# Binder Edits Against Symmetrical Bis(5'-nucleosyl)-tetraphosphatase

The target is the symmetrical bis(5'-nucleosyl)-tetraphosphatase from Bacillota.

Target sequence: MELTKIQQVLKSTLSQKRYQHSLGVQETAIILAKKNNCSIEKASIAGLIHDCAKDLNIHQLLNYVEQFDIILDSVTKKQTELLHAVVGVELARREFGIYDQAVLDAIRYHTTGRENMTLLEKIIYLADYIEPSRKFPGVDDLRKVALSNLDKATLMATNQTISHIIFQNKLIHHDTISARNSLLCMKEIGTGVSE

Starting minibinder sequence: MSRILKEFEELKKAFEKGDKKETEKRLEKIIKEYQNNPLFQSQVHRAQDMLDSLKKAKNKKDFKDTVIFYLAVLEVVEERAKAIVKASQ

Here is the predicted structure of the unmutated complex.
Amino acid sequence: MELTKIQQVLKSTLSQKRYQHSLGVQETAIILAKKNNCSIEKASIAGLIHDCAKDLNIHQLLNYVEQFDIILDSVTKKQTELLHAVVGVELARREFGIYDQAVLDAIRYHTTGRENMTLLEKIIYLADYIEPSRKFPGVDDLRKVALSNLDKATLMATNQTISHIIFQNKLIHHDTISARNSLLCMKEIGTGVSE
Amino acid sequence: MSRILKEFEELKKAFEKGDKKETEKRLEKIIKEYQNNPLFQSQVHRAQDMLDSLKKAKNKKDFKDTVIFYLAVLEVVEERAKAIVKASQ
Repeated sequence: MELTKIQQVLKSTLSQKRYQHSLGVQETAIILAKKNNCSIEKASIAGLIHDCAKDLNIHQLLNYVEQFDIILDSVTKKQTELLHAVVGVELARREFGIYDQAVLDAIRYHTTGRENMTLLEKIIYLADYIEPSRKFPGVDDLRKVALSNLDKATLMATNQTISHIIFQNKLIHHDTISARNSLLCMKEIGTGVSE
Repeated sequence: MSRILKEFEELKKAFEKGDKKETEKRLEKIIKEYQNNPLFQSQVHRAQDMLDSLKKAKNKKDFKDTVIFYLAVLEVVEERAKAIVKASQ
């Protein structure tokens, strides 16, 4: 399906707020892809559709989980705000004709991250966190870092996400811990040896 | 006609000169002229986001650094505006 057609479907199926967020993520993902030599096309597509299942209610989401035979881990079963990423992969495939696994994985893991995220996955994870409509303390400082150091900004985002989850006394998905630890280890190794 | 595209050009010039007040005026003009035009709502939203960030900047010495992200986003939506203008001619 053409990108303009996908955008029209999302405009008609998402709330105005969610649609504007999706556009903001797409726009931010394009910027980050340009600065990091990632496919602008894949970043644009993944950013636009990452939340395509977000405005579905819990009954609709669980019906899709059953219909699509989606296997859920124990945290995702209990934290239903994570369901839209897993359902969104199947909707992207089935409704929008998206078969590129890199794009689908960026949708799948945009909420939790994962161990050893690809460049595209880091871009979508970070873009979702910092897109221009997001309003939280320190977000502008994070946006500044993001323009020059994707890995540092993504690590900062995972740190802030984990701290927020702990403060809210919620379950931490193991993939979020693995994403953060993987980014921290890559930063230390990837910067080489210096004093 | 590309009035919105001319406004983007003037906005970028004001920003590059470091003229905070003129940058704010150009953003306000885009918002006021296009807020009721369904074709350019992305442009209006991002202009508003940049304007809000500019007004929160406490320190004029970091003016450009504070909003450079929003200008980058505005450039993305400018390309969309170019496509809309071309399709309407």

Every structure and outcome below is a structure prediction model's reading of the interface, not a laboratory measurement.

## Helix 4, position 69

Step 1 makes the edit F69->P in helix 4 of the binder. In the starting design, which is the first current lead, F69 packs against the target's T28, P132, R143 and L147. Once F69->P is introduced, the predicted interaction between this binder and the target weakens greatly. The model finds no reliable placement for P69, so there are no new contacts to read. A likely reason is that proline fits poorly within a helix and offers no aromatic ring. The current lead stays as it was.

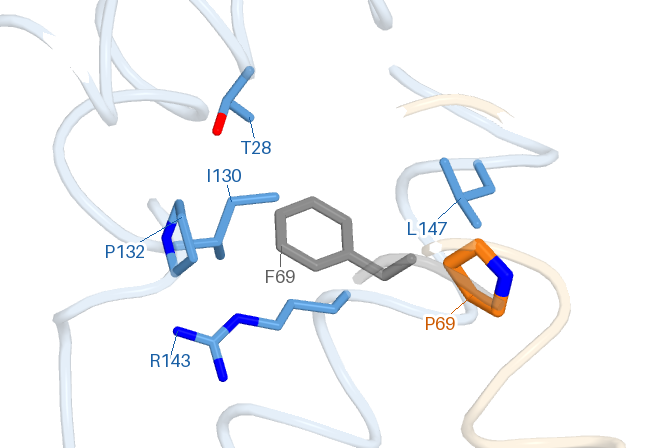
F69->P laid onto the earlier design's pose, with the old side chain gray, the new one orange and the target's T28, I130, P132, R143 and L147 blue. Each close-up shows one of several predicted models, with close polar atoms joined by dashes; the text counts only contacts that most of the models share.

Step 2 returns to the same phenylalanine and its same target neighbors, this time with F69->H. The F69->H variant's predicted affinity for the target decreases by a large margin, and the edit is dropped. Again the model cannot settle the new side chain against the target. Histidine keeps a ring, but a smaller and more polar one, which probably suits the greasy contact with P132 and L147 less well.

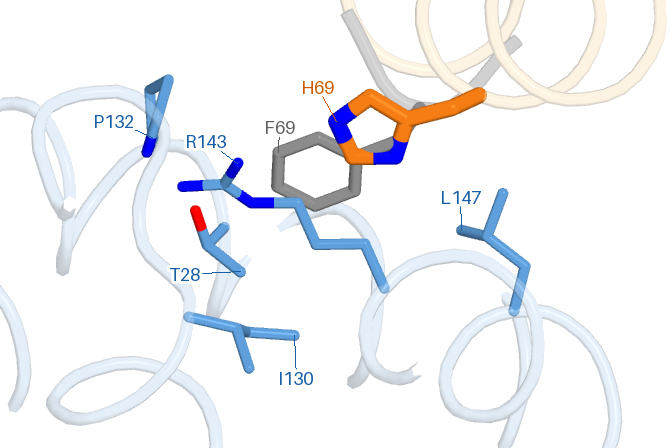
F69->H laid onto the earlier design's pose, beside the target's T28, I130, P132, R143 and L147.

Step 3 pairs F69->M with V76->R, also in helix 4. V76 packs against the target's E27, I30 and I31, while F69 has the contacts already described. Swapping in F69->M and V76->R is expected to leave the binder a much weaker binder of the target, so neither edit is kept. Neither new side chain gets a dependable placement. One plausible cause is the charged arginine replacing a valine beside two isoleucines, but the pair cannot be separated here.

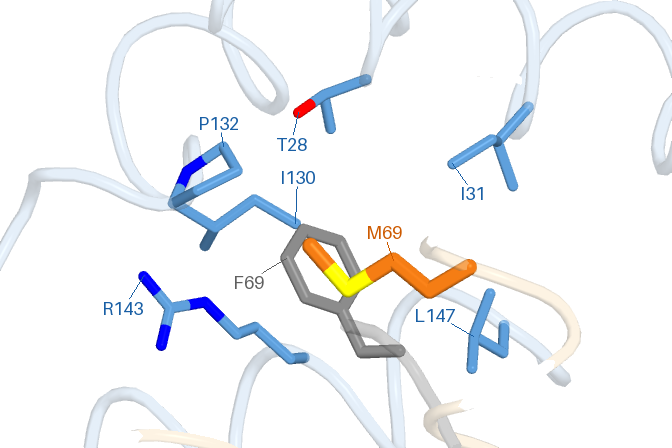
F69->M near the target's T28, I31, I130, P132, R143 and L147.

## Helix 3 and the far end of helix 4

Step 4 makes the edit R46->N in helix 3. R46 forms a salt bridge with the target's E27, packs on E27 and P132, and uses its side chain to hydrogen-bond the backbone of the target's Q20. Once R46->N is introduced, the predicted interaction between binder and target persists nearly unaltered, and the current lead does not change. N46 hydrogen-bonds E27, while binder residue Y70 loses its hydrogen bond to the target's D140. Asparagine has no charge but is still polar, which may be enough to hold E27.

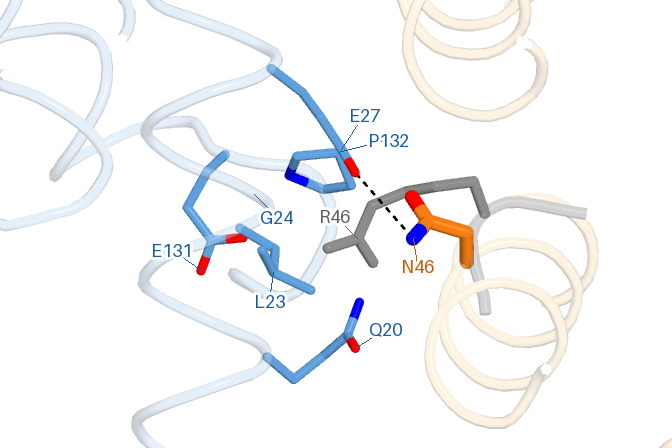
R46->N near the target's Q20, L23, G24, E27, E131 and P132.

Step 5 changes the neighboring residue in helix 3 with H45->Q. H45 packs on the target's Q20. The H45->Q variant's predicted affinity for the target is maintained at about the same level, and the current lead stands. Q45 makes no lasting contact with the target. The histidine's packing on Q20 therefore seems to contribute little in this design.

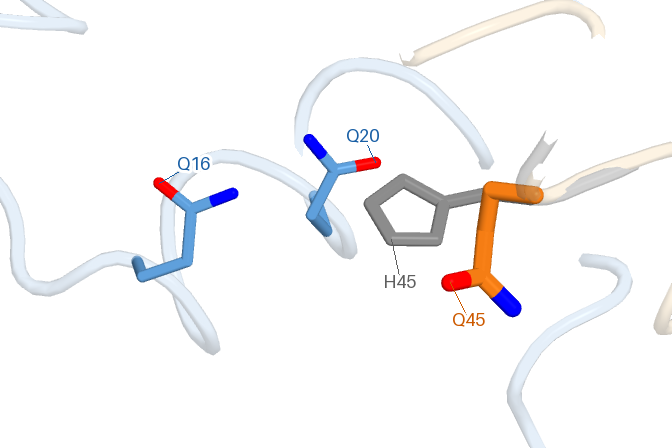
H45->Q near the target's Q16 and Q20.

Step 6 moves to the far end of helix 4 with R80->N. R80 hydrogen-bonds the target's Q26 and forms a salt bridge with its E27. Swapping in R80->N is predicted to leave the binder about as good a binder of the target, and the edit is not carried forward. The shorter, uncharged N80 holds neither partner. Since the prediction hardly moves, R80's polar links may matter little here, perhaps because they sit at the end of the contact area.

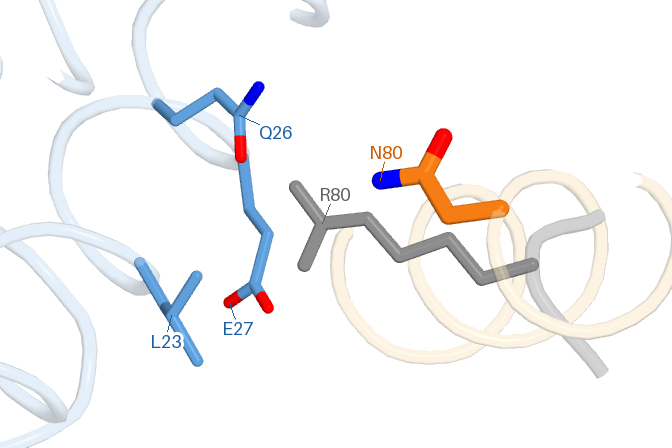
R80->N near the target's L23, Q26 and E27.

## Around the P132 loop

Step 7 combines D49->E in helix 3 with A72->V in helix 4. D49 packs on P132, in a loop of the target, and A72 packs on the target's I31. Once D49->E and A72->V are introduced, the predicted interaction between this binder and the target weakens, and both are dropped. E49 still packs on P132 and adds S133, while V72 still packs on I31. These contacts do not explain the loss, and nothing shows which edit is responsible.

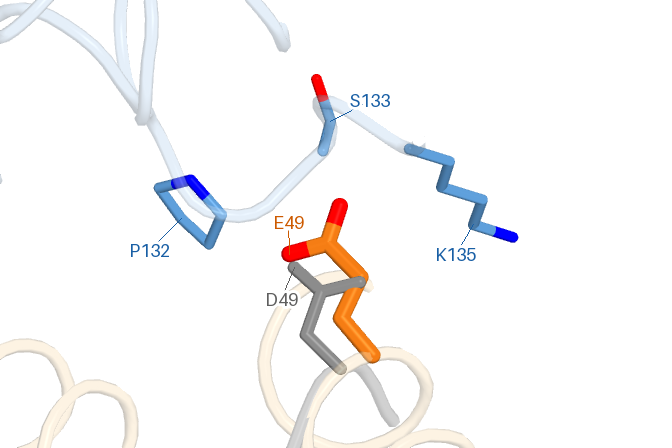
D49->E near the target's P132, S133 and K135.

Step 8 joins R46->L in helix 3 with Y70->R in helix 4. R46 has its links to the target's Q20, E27 and P132; Y70 packs on P132 and D140 and hydrogen-bonds D140 and R143. The R46->L, Y70->R variant's predicted affinity for the target decreases sharply, and the current lead remains. L46 keeps only P132. R70 pairs with D140 and its side chain reaches the backbone of P132, yet it also lies near R143. Repulsion between those two positive charges may contribute, though the edits cannot be judged separately.

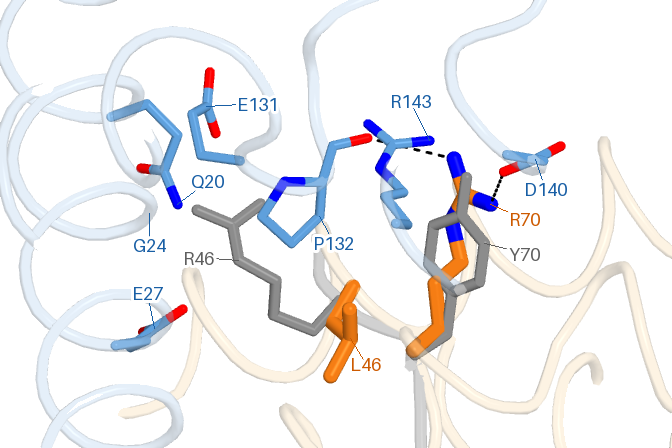
Y70->R and R46->L near the target's Q20, G24, E27, E131, P132, D140 and R143.

Step 9 makes the edit D49->S, again where helix 3 packs on the target's P132. Swapping in D49->S is expected to leave the binder roughly as good a binder of the target as before, so the current lead is unchanged. S49 still packs on P132, and nearby D52 of the binder now packs on the target's K135. A small polar side chain seems sufficient for the contact with P132, with no clear need for the negative charge in this setting.

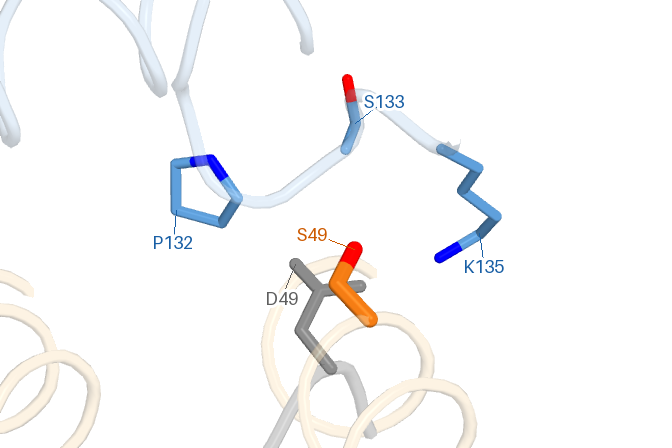
D49->S near the target's P132, S133 and K135.

## From the Q20 and E27 side to position 69

Step 10 pairs S42->Y with R46->H, both in helix 3. S42 has only slight contact with the target's L23 and E27, while R46 engages Q20, E27 and P132. Once S42->Y and R46->H are introduced, the predicted interaction between this binder and the target weakens greatly, and neither is kept. Y42 packs on L23 and E27 and hydrogen-bonds E27, and H46 also stays on E27 and P132. However, binder residues V73 and V77 lose their packing on E27. The bulk of tyrosine may disturb that packing, but the cause remains uncertain.

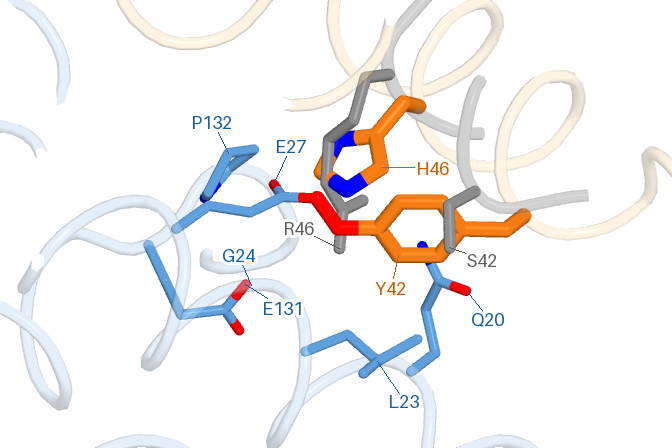
R46->H and S42->Y near the target's Q20, L23, G24, E27, E131 and P132.

Step 11 combines F69->P with A72->L in helix 4. F69 packs on the target's T28, P132, R143 and L147; A72 packs on I31. The F69->P, A72->L variant's predicted affinity for the target decreases by a large margin, and the current lead holds. L72 packs on I31 and also L147, but P69 has only a passing contact with R143. The proline is the likelier problem, since F69->P alone also brought a large predicted loss.

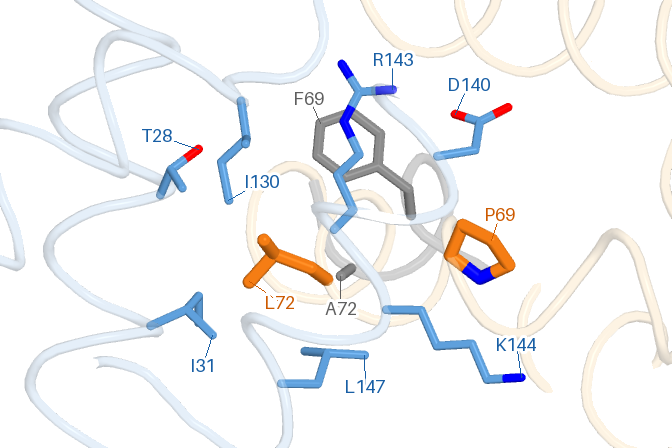
F69->P and A72->L, with the old binder laid onto the new pose, near the target's T28, I31, I130, D140, R143, K144 and L147.

Step 12 brings together S42->R in helix 3 and F69->L in helix 4. S42 has its slight contact with the target's L23 and E27, and F69 has its packing described above. Swapping in S42->R and F69->L is predicted to leave the binder a far weaker binder of the target, so both are discarded. R42 gains a salt bridge with E27 and hydrogen bonds to Q7 and Q26. L69 packs on T28, I130, R143 and L147 but no longer on P132. The missing aromatic ring may outweigh the new polar links, though the pairing leaves this open.

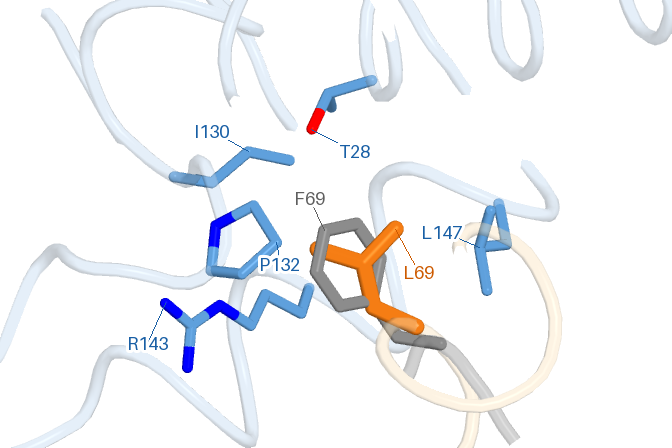
F69->L near the target's T28, I130, P132, R143 and L147.

Step 13 makes the edit H45->Y in helix 3, where the histidine packs on the target's Q20. Once H45->Y is introduced, the predicted interaction between this binder and the target strengthens. This edit is carried forward, and the design with Y45 becomes the current lead. Y45 packs on both Q16 and Q20, even though Y70 loses its hydrogen bond to D140. The likely gain comes from tyrosine's larger aromatic surface, which can cover more of the two glutamines.

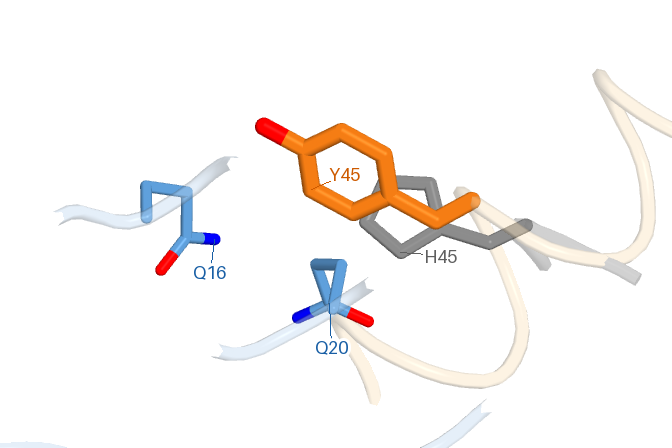
H45->Y near the target's Q16 and Q20.

## Helix 2 and the K144 side

Step 14 makes the edit I30->A in helix 2 of the binder, at a residue with no lasting contact with the target. The I30->A variant's predicted affinity for the target is maintained at about the same level, and the current lead does not change. A30 makes no lasting contact either. Trimming a side chain that lies away from the target probably has little direct effect on the interface.

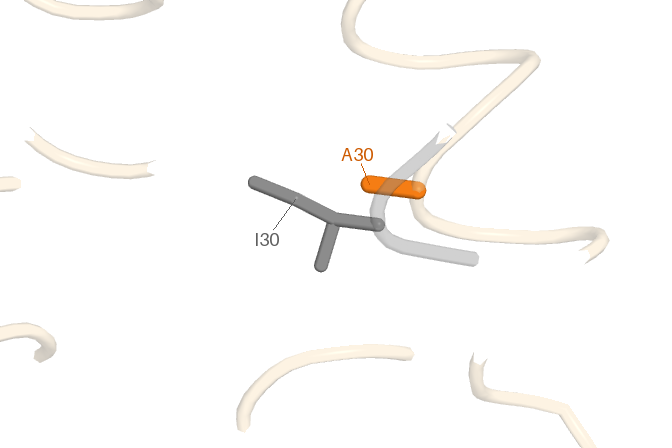
I30->A, with no target residue close enough to be drawn.

Step 15 pairs D65->Y with Y70->L, both in helix 4. In the current lead, D65 packs on and forms a salt bridge with the target's K144; Y70 packs on P132, and its side chain hydrogen-bonds the backbone of P132. Swapping in D65->Y and Y70->L is expected to leave the binder about equally good at binding the target, and neither edit is kept. Y65 still packs on K144, while L70 has no lasting contact. The retained packing on K144 may soften the loss of charge pairing, but the separate effects are unknown.

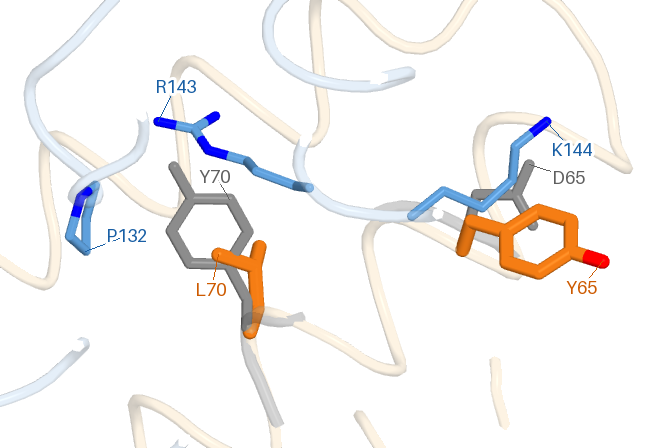
D65->Y and Y70->L near the target's P132, R143 and K144.

## Helix 3 beside Q16, Q20 and E27

Step 16 combines Y45->K with R46->H. Y45 packs on the target's Q16 and Q20, and R46 links to Q20, E27 and P132. Once Y45->K and R46->H are introduced, the predicted interaction between this binder and the target weakens greatly, so the current lead keeps Y45 and R46. K45 packs only on Q20, and H46 stays on E27 but leaves P132. Losing the aromatic ring at position 45 is one likely factor, with the change at 46 possibly adding to it.

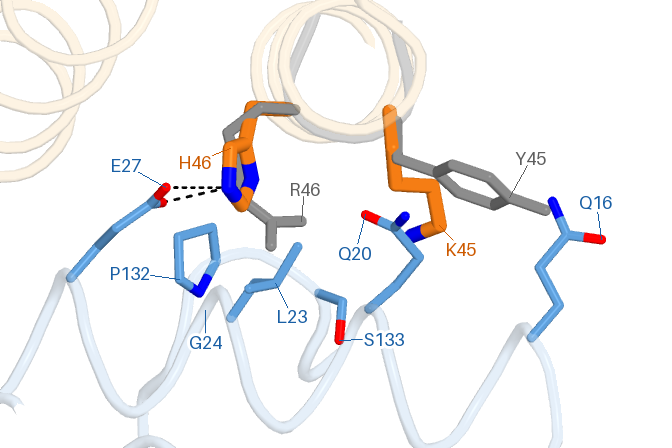
R46->H and Y45->K near the target's Q16, Q20, L23, G24, E27, P132 and S133.

## Helix 1 and the D140 side

Step 17 pairs F15->M in helix 1 with T66->R in helix 4. F15 has no lasting contact with the target, and T66 only grazes the target's D140. The F15->M, T66->R variant's predicted affinity for the target increases. Both edits are carried forward, giving a new current lead. M15 still does not touch the target, whereas R66 packs on D140 and forms a salt bridge with it. This pairing of opposite charges is the likelier source of the gain, although a contribution from M15 cannot be excluded.

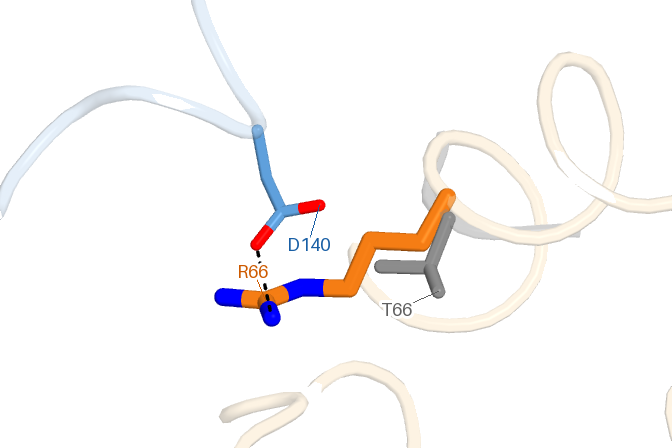
T66->R near the target's D140.

Step 18 joins S53->N in helix 3 with A72->L in helix 4. S53 hydrogen-bonds the target's D140, and A72 packs on its I31. Swapping in S53->N and A72->L is predicted to leave the binder a similarly good binder of the target, so the current lead stands. N53 keeps the hydrogen bond to D140, and L72 packs on L147 as well as I31. Meanwhile, binder residue D49 loses its salt bridge with the target's K135. Such gains and losses may roughly cancel.

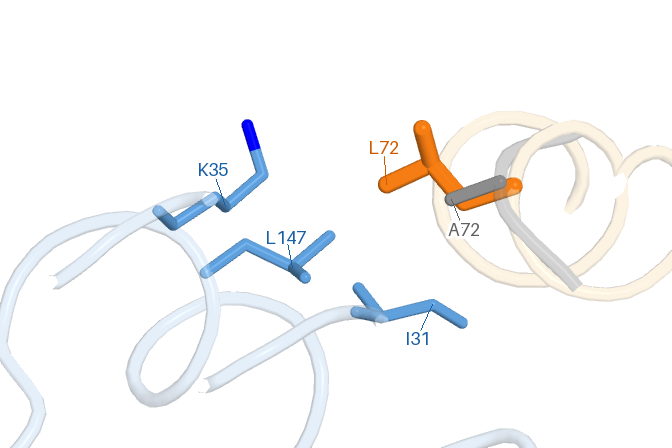
A72->L near the target's I31, K35 and L147.

## The resulting design

The overall best design is the starting binder with H45->Y, F15->M and T66->R. It is predicted to bind far more strongly than the start.

Final binder sequence: MSRILKEFEELKKAMEKGDKKETEKRLEKIIKEYQNNPLFQSQVYRAQDMLDSLKKAKNKKDFKDRVIFYLAVLEVVEERAKAIVKASQ

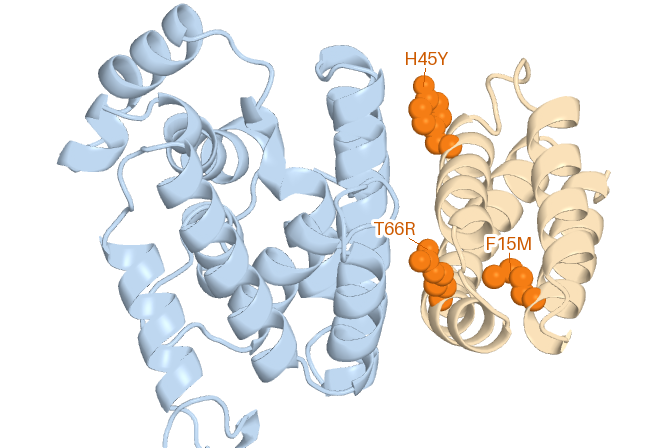
The whole final complex, with the target pale blue, the binder pale orange and the side chains that differ from the start shown as orange spheres.

## What this target wants from a binder

The predictions favor a large aromatic side chain at binder position 69, set among the target's T28, P132, R143 and L147. Proline and histidine each bring a large predicted loss on their own; methionine and leucine also fare badly, but only alongside other edits. At position 45, tyrosine is favored for packing on Q16 and Q20. Glutamine merely matches the original histidine, and lysine is tested only with R46->H.

Charge matters by location. Near the target's D140, a positive side chain at position 66 looks favorable, with some doubt because F15->M came with it. Arginine at position 70 meets R143 as well as D140 and is best avoided, though its one test also included R46->L. At position 46, arginine's links to E27 look useful but not essential, since asparagine does about as well.

Other positions are more forgiving. Serine at 49 and asparagine at 80 are tolerated, so polar contacts there need not be decisive. Position 72 calls for a nonpolar side chain against I31; leucine is tolerated beside S53->N, while valine's weaker result is tied to D49->E. At position 76, keeping the valine beside I30 and I31 is the cautious choice, as arginine there appears only in a much weaker pair. Bulky replacements at position 42 also deserve caution: both fared badly, but never alone.